Biochemist: The target is an archaeal thioredoxin, with this sequence: MSRPVLTDFFATWCGPCKMQTPILEELKEKLGEQVEIRKVDVDQNMEAAMKYGIRVVPTLIIEKDGEVKEKLEGVTRADALEQLLKPLIEEE

The starting design is a 63-residue minibinder: SEEEEKKEKAIDFFLFVYRRMLRESGGKESKSEIRRKLYNKFSSYFKENGLEEALKDLLRKIQ

A model of the two together, with the target as the first chain:
Amino acid sequence: MSRPVLTDFFATWCGPCKMQTPILEELKEKLGEQVEIRKVDVDQNMEAAMKYGIRVVPTLIIEKDGEVKEKLEGVTRADALEQLLKPLIEEE
Amino acid sequence: SEEEEKKEKAIDFFLFVYRRMLRESGGKESKSEIRRKLYNKFSSYFKENGLEEALKDLLRKIQ
């Protein structure tokens, strides 16, 4: 069963990125195994950062079945992420 | 095109790193040193993806 993947592109020197982490923890508590959450350090994964055209950190990429559905630049709240993810979770 | 989108995305991240280098240096690092660091970081990816001319163009514009 494919589930949406949310990838948080971050950097260790990025202050706002630290605010995104607890938001993703809250989101994971609400959605459980219905979503896969990944964190990618752009300095250690430059190929991935270039592939997705990362221009700012944090940037969140939401994918379903290998297709990018959302690209969100800046800190994004759990309620906004949940609203975007729910229809993708329910897609079958 | 997919080829042009791939180029644009690589350029986007290149510029992200360049802006970071400028901010961290406070303007004290020479342009030639910045170009050298960017070349070292990006040359393999750009070359492997057929974007070497794009990289040369980017580095030349950092003047």

Where do they meet?

Structural biologist: On a helical stretch of the target bearing Met46, Glu47 and Ala49 through Tyr52, and on loops bearing Trp13, Val42 and Gly53 through Val57. The binder faces them with its first and second helices. Every structure and binding outcome here is computed, not measured. Each design is compared with its parent, the best one so far.

Biochemist: What's the binding verdict on the binder replacements lysine 6 to glutamate and lysine 56 to glutamate?

Structural biologist: Unfavorable: weaker predicted binding, so the parent stays. Neither position holds a steady target contact before or after, so contacts don't explain the loss.

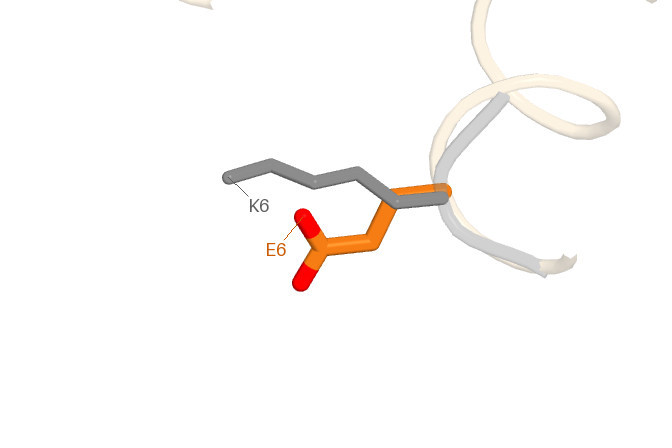
Lysine 6 to glutamate, with the old side chain gray and the new one orange; target residues, blue in these close-ups, are too distant to appear. Only one of the repeated predictions is pictured each time, with dashes for its possible hydrogen bonds; the text goes by what most predictions agree on, which may be fewer bonds.

Biochemist: Does lysine 9 to glutamate compromise binding?

Structural biologist: Yes, severely, in the prediction. Lys9, on the first helix, lies against the target's Tyr52 and Gly53; with glutamate, the binder can't be placed reliably. The site may depend on lysine's long, flexible chain, its positive charge, or both.

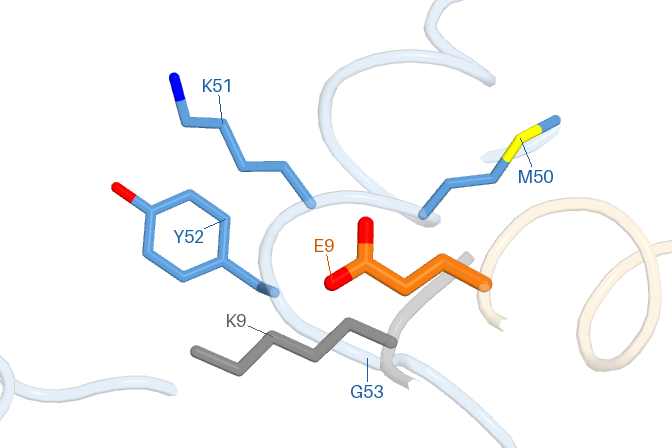
Lysine 9 to glutamate beside the target's Met50, Lys51, Tyr52 and Gly53.

Biochemist: Before I order phenylalanine 13 to valine, does it hurt binding?

Structural biologist: Yes, predicted binding suffers badly. Phe13 sits in a hydrophobic patch formed by the target's Val42, Met46, Ala49, Met50 and Ile54. With valine, no convincing complex emerges. It is nonpolar too, but probably cannot fill the space as the ring does.

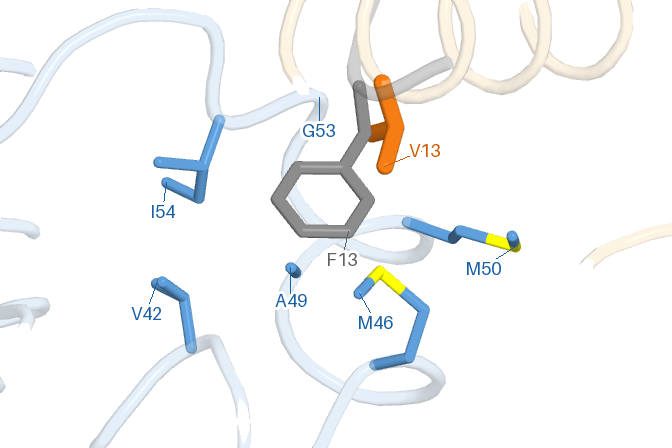
Phenylalanine 13 to valine among the target's Val42, Met46, Ala49, Met50 and Ile54.

Biochemist: What's the verdict on arginine 20 to glutamine, lysine 41 to arginine and phenylalanine 42 to leucine?

Structural biologist: Much weaker predicted binding, with no dependable pose. In the parent, Arg20 rests on the target's Trp13, Lys41 grazes its Met46, and Phe42 covers its Met46 and Met50. This design can't separate their contributions.

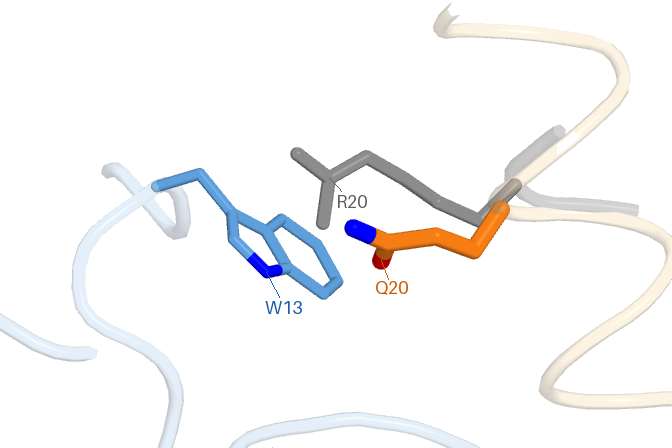
Arginine 20 to glutamine near the target's Trp13, with the variant overlaid on the parent's pose.

Biochemist: Does leucine 51 to isoleucine compromise binding?

Structural biologist: No, it's a predicted improvement, and this becomes the parent. Neither side chain, on the third helix, steadily touches the target. Any benefit is presumably indirect, perhaps through the binder's own packing.

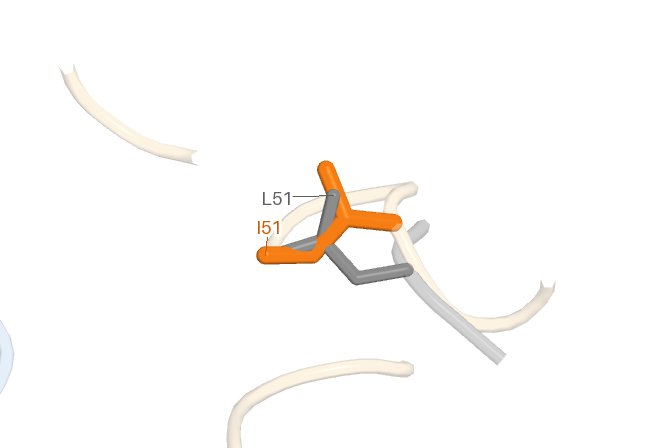
Leucine 51 to isoleucine, with no target residue close enough to draw.

Biochemist: Before I order lysine 9 to serine, alanine 10 to tyrosine and phenylalanine 13 to isoleucine, do they hurt?

Structural biologist: Yes, predicted binding falls sharply, and the pose becomes uncertain. The parent's Lys9 lies along the target's Lys51, Tyr52 and Gly53, and Ala10 brushes its Met50. Shortening Lys9, crowding position 10 or losing the Phe13 ring could each contribute.

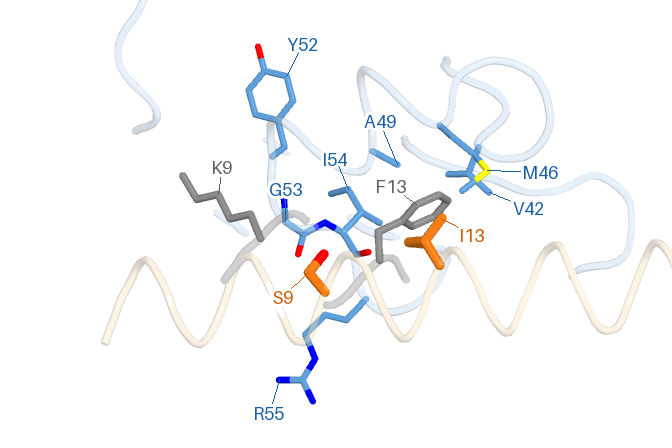
Phenylalanine 13 to isoleucine and lysine 9 to serine, near the target's Val42, Met46, Ala49 and Tyr52 through Arg55.

Biochemist: What's the verdict on aspartate 12 to asparagine, arginine 20 to histidine and phenylalanine 46 to tyrosine?

Structural biologist: Strongly unfavorable in the model, with no reliable placement. The parent's Asp12 meets the target's Gly53 and Arg55, Arg20 touches its Trp13 and forms a salt bridge with its Asp43, and Phe46 skims its Met50. Removing charges that complement the target may matter, though no replacement is isolated.

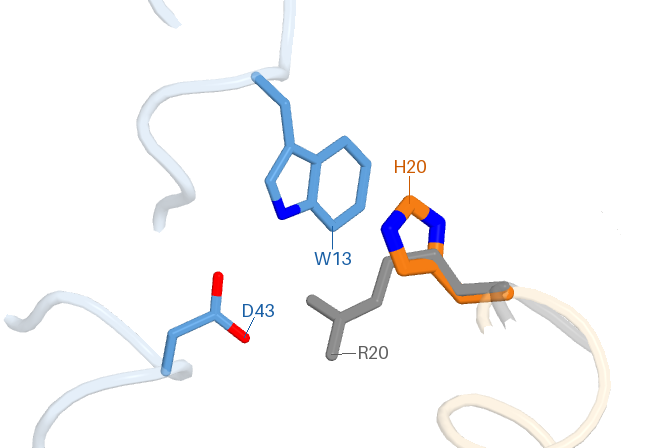
Arginine 20 to histidine near the target's Trp13 and Asp43, with the variant overlaid on the parent's pose.

Biochemist: Do glutamate 48 to lysine and leucine 58 to alanine compromise binding?

Structural biologist: No, they improve predicted binding, and both carry forward. Glu48 has no steady contact in the parent, whereas Lys48 just reaches the target's Glu47. A positive charge plausibly suits that acidic neighbor better. Position 58 stays off the interface, but may share the credit.

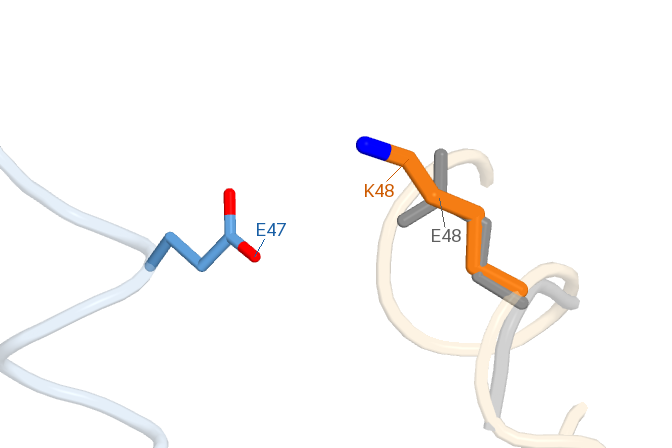
Glutamate 48 to lysine beside the target's Glu47.

Biochemist: Would phenylalanine 13 to arginine, phenylalanine 16 to methionine and phenylalanine 42 to tyrosine hurt?

Structural biologist: Yes, predicted binding suffers greatly, and no trustworthy pose remains. Phe16 normally packs against the target's Trp13, Arg55, Val56 and Val57. This design removes that ring, puts a charge where Phe13 meets the hydrophobic patch, and adds a hydroxyl near the target's methionines. Any of these could be costly.

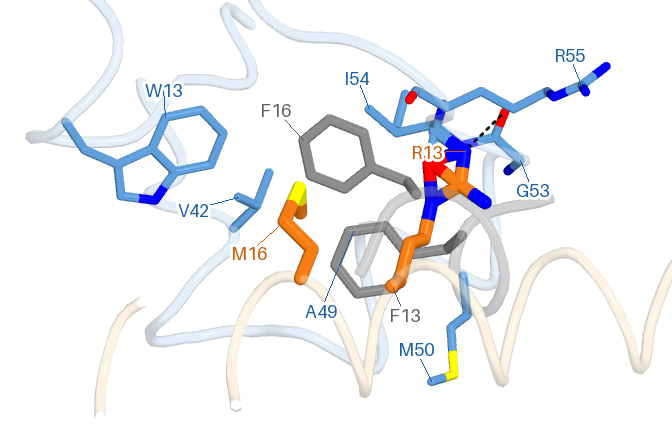
Phenylalanine 13 to arginine and phenylalanine 16 to methionine, near the target's Trp13, Val42, Met50, Ile54 and Arg55.

Biochemist: What's the verdict on lysine 9 to isoleucine?

Structural biologist: Much weaker predicted binding, and the pose shifts. Ile9 touches the target's Gly53 and Arg55, giving up Lys51 and Tyr52. The binder's Phe13 loses the target's Ala49 and Ile54, and Asp12 loses Gly53. New contacts don't compensate: Asp12 forms a salt bridge with the target's Arg55, Phe13 touches that arginine, and Val17 reaches its Trp13. I infer that lysine helps keep the helix in register.

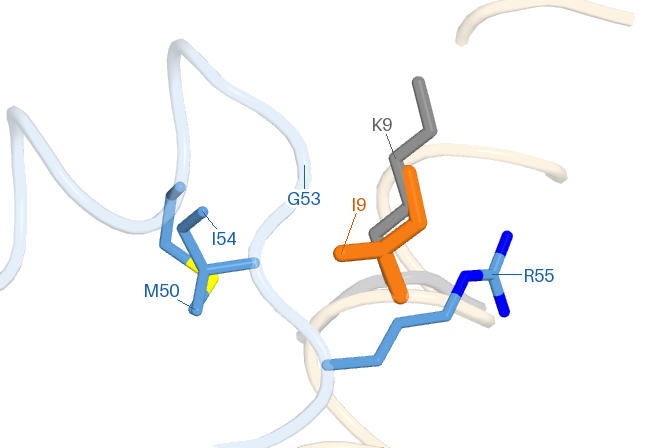
Lysine 9 to isoleucine near the target's Met50, Gly53, Ile54 and Arg55, with the parent overlaid on the new pose.

Biochemist: Do glutamate 5 to aspartate and phenylalanine 42 to leucine compromise binding?

Structural biologist: Yes, heavily, according to the model. Position 5 has no steady contact either way. Leu42 only grazes the target's Met46 and Met50, where the ring packed properly, although the binder's Phe46 now settles against Met50. I suspect the lost ring, but both positions change.

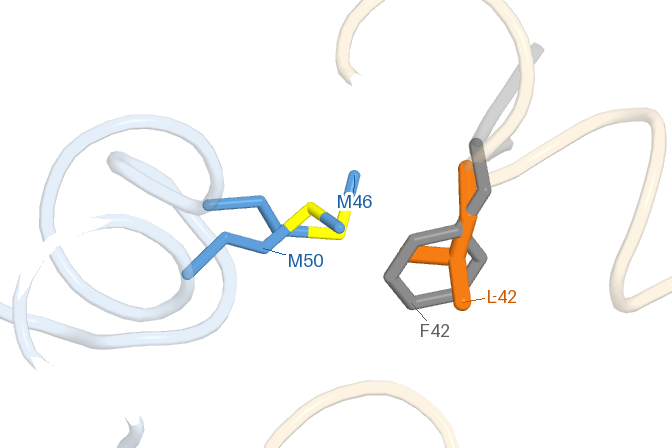
Phenylalanine 42 to leucine beside the target's Met46 and Met50.

Biochemist: Before I order glutamate 3 to lysine and lysine 28 to arginine, do they hurt?

Structural biologist: No, they're predicted to be essentially neutral, and the parent stays. Position 3, on the first helix, and position 28, in a loop, make no steady target contact with either side chain.

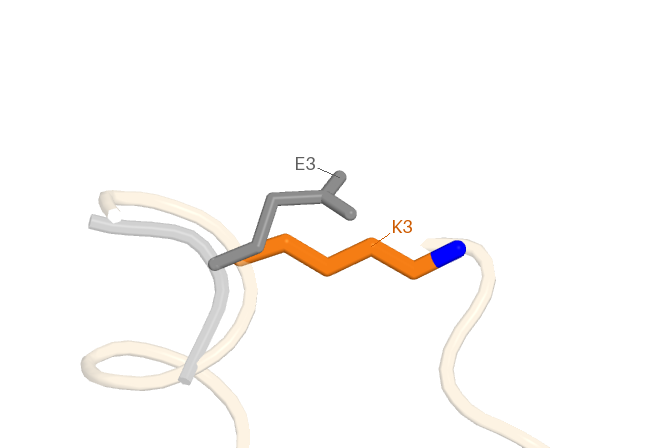
Glutamate 3 to lysine, with no target residue close enough to draw.

Biochemist: What's the verdict on phenylalanine 42 to leucine alone?

Structural biologist: Far weaker predicted binding, so this replacement suffices for a large loss. Leu42 keeps the target's Met50 but loses Met46. The binder's Lys41 and Phe46 pick up those target residues, Met46 and Met50 respectively, without rescuing it. Methionine packs well against aromatic faces, and leucine probably cannot span the pair.

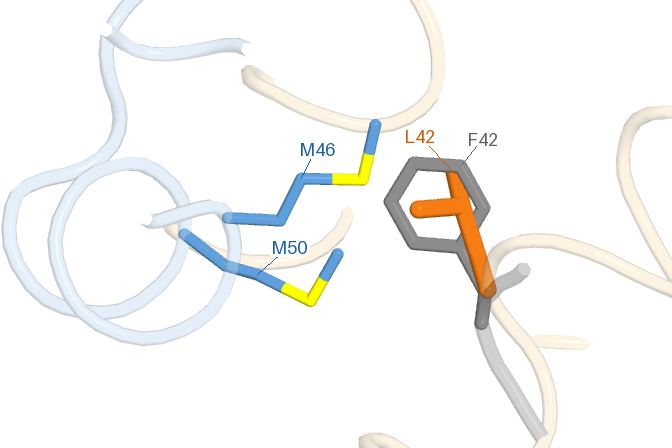
Phenylalanine 42 to leucine, made alone, beside the target's Met46 and Met50.

Biochemist: Do lysine 9 to arginine, phenylalanine 13 to aspartate and phenylalanine 16 to tryptophan compromise binding?

Structural biologist: Yes, drastically, in the prediction, which finds no credible pose. Burying aspartate in the target's hydrophobic patch should be expensive. That leaves us unable to judge Arg9 or Trp16 individually.

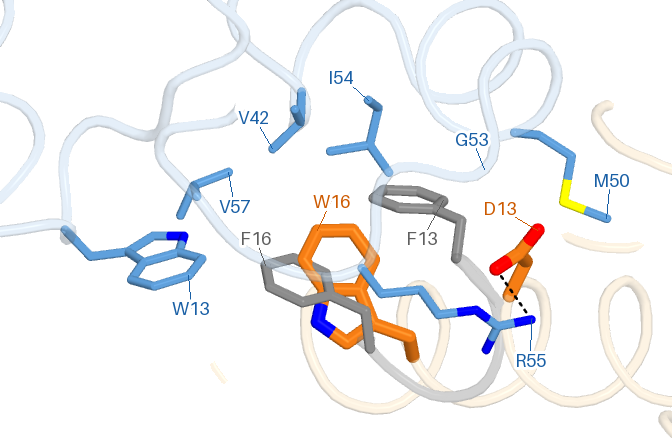
Phenylalanine 16 to tryptophan and phenylalanine 13 to aspartate, near the target's Trp13, Val42, Met50, Ile54 and Val57.

Biochemist: Would phenylalanine 13 to tyrosine and arginine 20 to methionine hurt?

Structural biologist: Yes, predicted binding drops steeply, with no secure placement. Tyrosine keeps the ring but brings a hydroxyl to nonpolar surroundings, while methionine cannot reproduce Arg20's salt bridge to the target's Asp43. Either could be responsible.

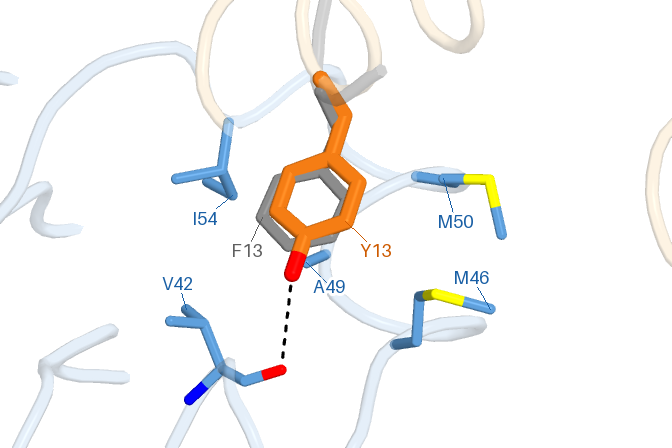
Phenylalanine 13 to tyrosine among the target's Val42, Met46, Ala49, Met50 and Ile54.

Biochemist: What's the verdict on phenylalanine 16 to isoleucine and phenylalanine 42 to methionine?

Structural biologist: Strongly unfavorable: predicted binding is much weaker and the pose unresolved. Both positions stay hydrophobic, which suggests that the target's loops and methionines also need the right size and shape.

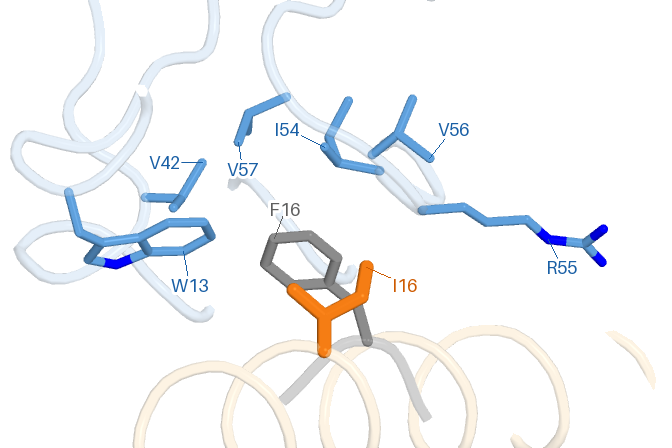
Phenylalanine 16 to isoleucine near the target's Trp13, Val42 and Ile54 through Val57.

Biochemist: Do leucine 15 to tryptophan, arginine 23 to alanine and lysine 28 to arginine compromise binding?

Structural biologist: No, predicted binding improves, making this the parent. None of these positions steadily touches the target, before or after. Elsewhere, the binder's Ala10 now packs against the target's Met50, Phe16 reaches its Val42, and Arg19 hydrogen-bonds to its Arg55 backbone. The first helix may seat better, though I can't credit a single replacement.

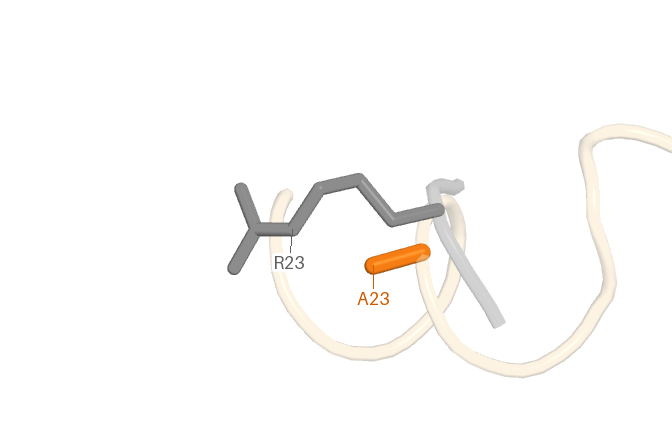
Arginine 23 to alanine, with no target residue close enough to draw.

Biochemist: Before I order phenylalanine 16 to valine and lysine 48 to glutamine, do they hurt?

Structural biologist: Yes, predicted binding suffers badly. Val16 retains the target's Trp13 and Arg55 but loses Val42, Val56 and Val57, probably for lack of reach. Gln48 gives up the salt bridge that Lys48 makes with the target's Glu47 in this parent. The binder's Lys9 and Asp12 also lose packing. New contacts, including Lys9 to the target's Lys51 backbone and Arg20 to its Asp43, don't make up the difference.

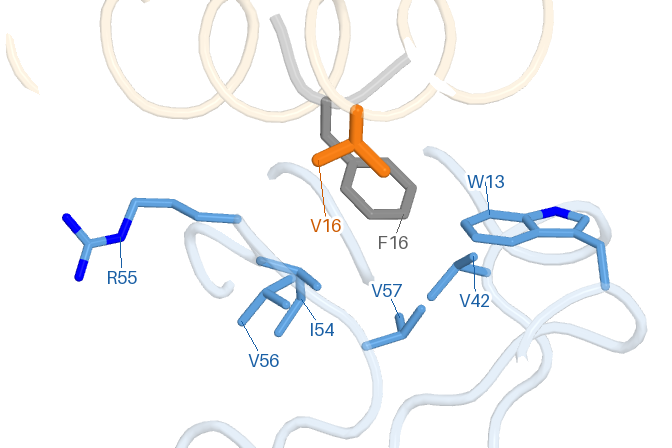
Phenylalanine 16 to valine near the target's Trp13, Val42 and Ile54 through Val57.

Biochemist: What's the verdict on tryptophan 15 to leucine and alanine 58 to leucine?

Structural biologist: Unfavorable: weaker predicted binding, so the parent stays. Neither position has a steady target contact, yet restoring both leucines costs the binder's Lys9 its contact with the target's Lys51, Ala10 its contact with Met50, and Arg19 its backbone hydrogen bond. At least one position seems to support the interface indirectly.

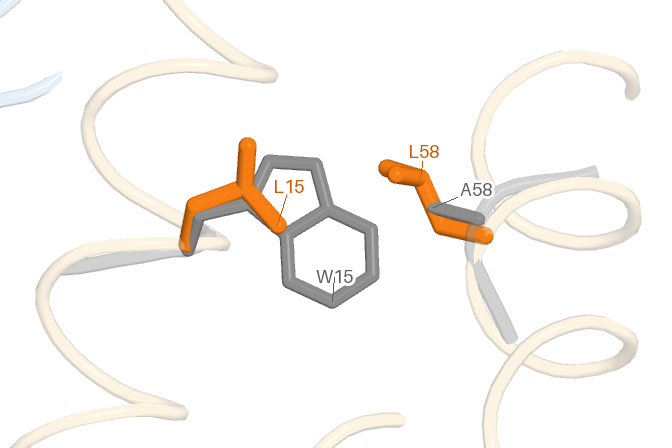
Tryptophan 15 to leucine and alanine 58 to leucine, with no target residue close enough to draw.

Biochemist: Which design comes out best overall?

Structural biologist: The one carrying Trp15, Ala23, Arg28, Lys48, Ile51 and Ala58. Its modelled interface is confident, and its predicted binding is far better than the start's: SEEEEKKEKAIDFFWFVYRRMLAESGGRESKSEIRRKLYNKFSSYFKKNGIEEALKDALRKIQ

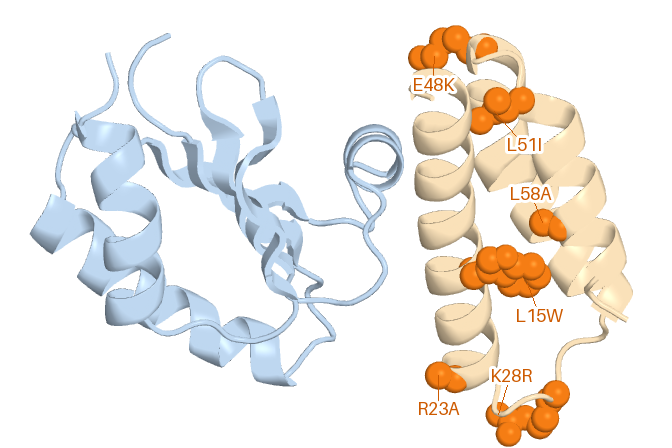
The final complex, with the target pale blue, the binder pale orange and side chains that differ from the start as orange spheres.

Biochemist: So what does this target want from a binder?

Structural biologist: The predictions favor phenylalanine at binder position 13 for the target's hydrophobic patch, at 42 across its Met46 and Met50, and at 16 against its Trp13 and valines, although position 16 never changes alone. They favor lysine at 9, along the target's Lys51 through Gly53.

With less certainty, they favor keeping the binder's rim: small Ala10 and aromatic Tyr45 by the target's Met50, Asp12 and Arg19 by its Arg55, Arg20 on its Trp13, and positive Lys48 by its Glu47. Avoid shrinking the phenylalanines, putting polar groups into the hydrophobic patch, or exchanging Lys9 for an acidic or branched side chain. The predicted gains come from leaving that core intact and adjusting the rim and the positions behind the interface.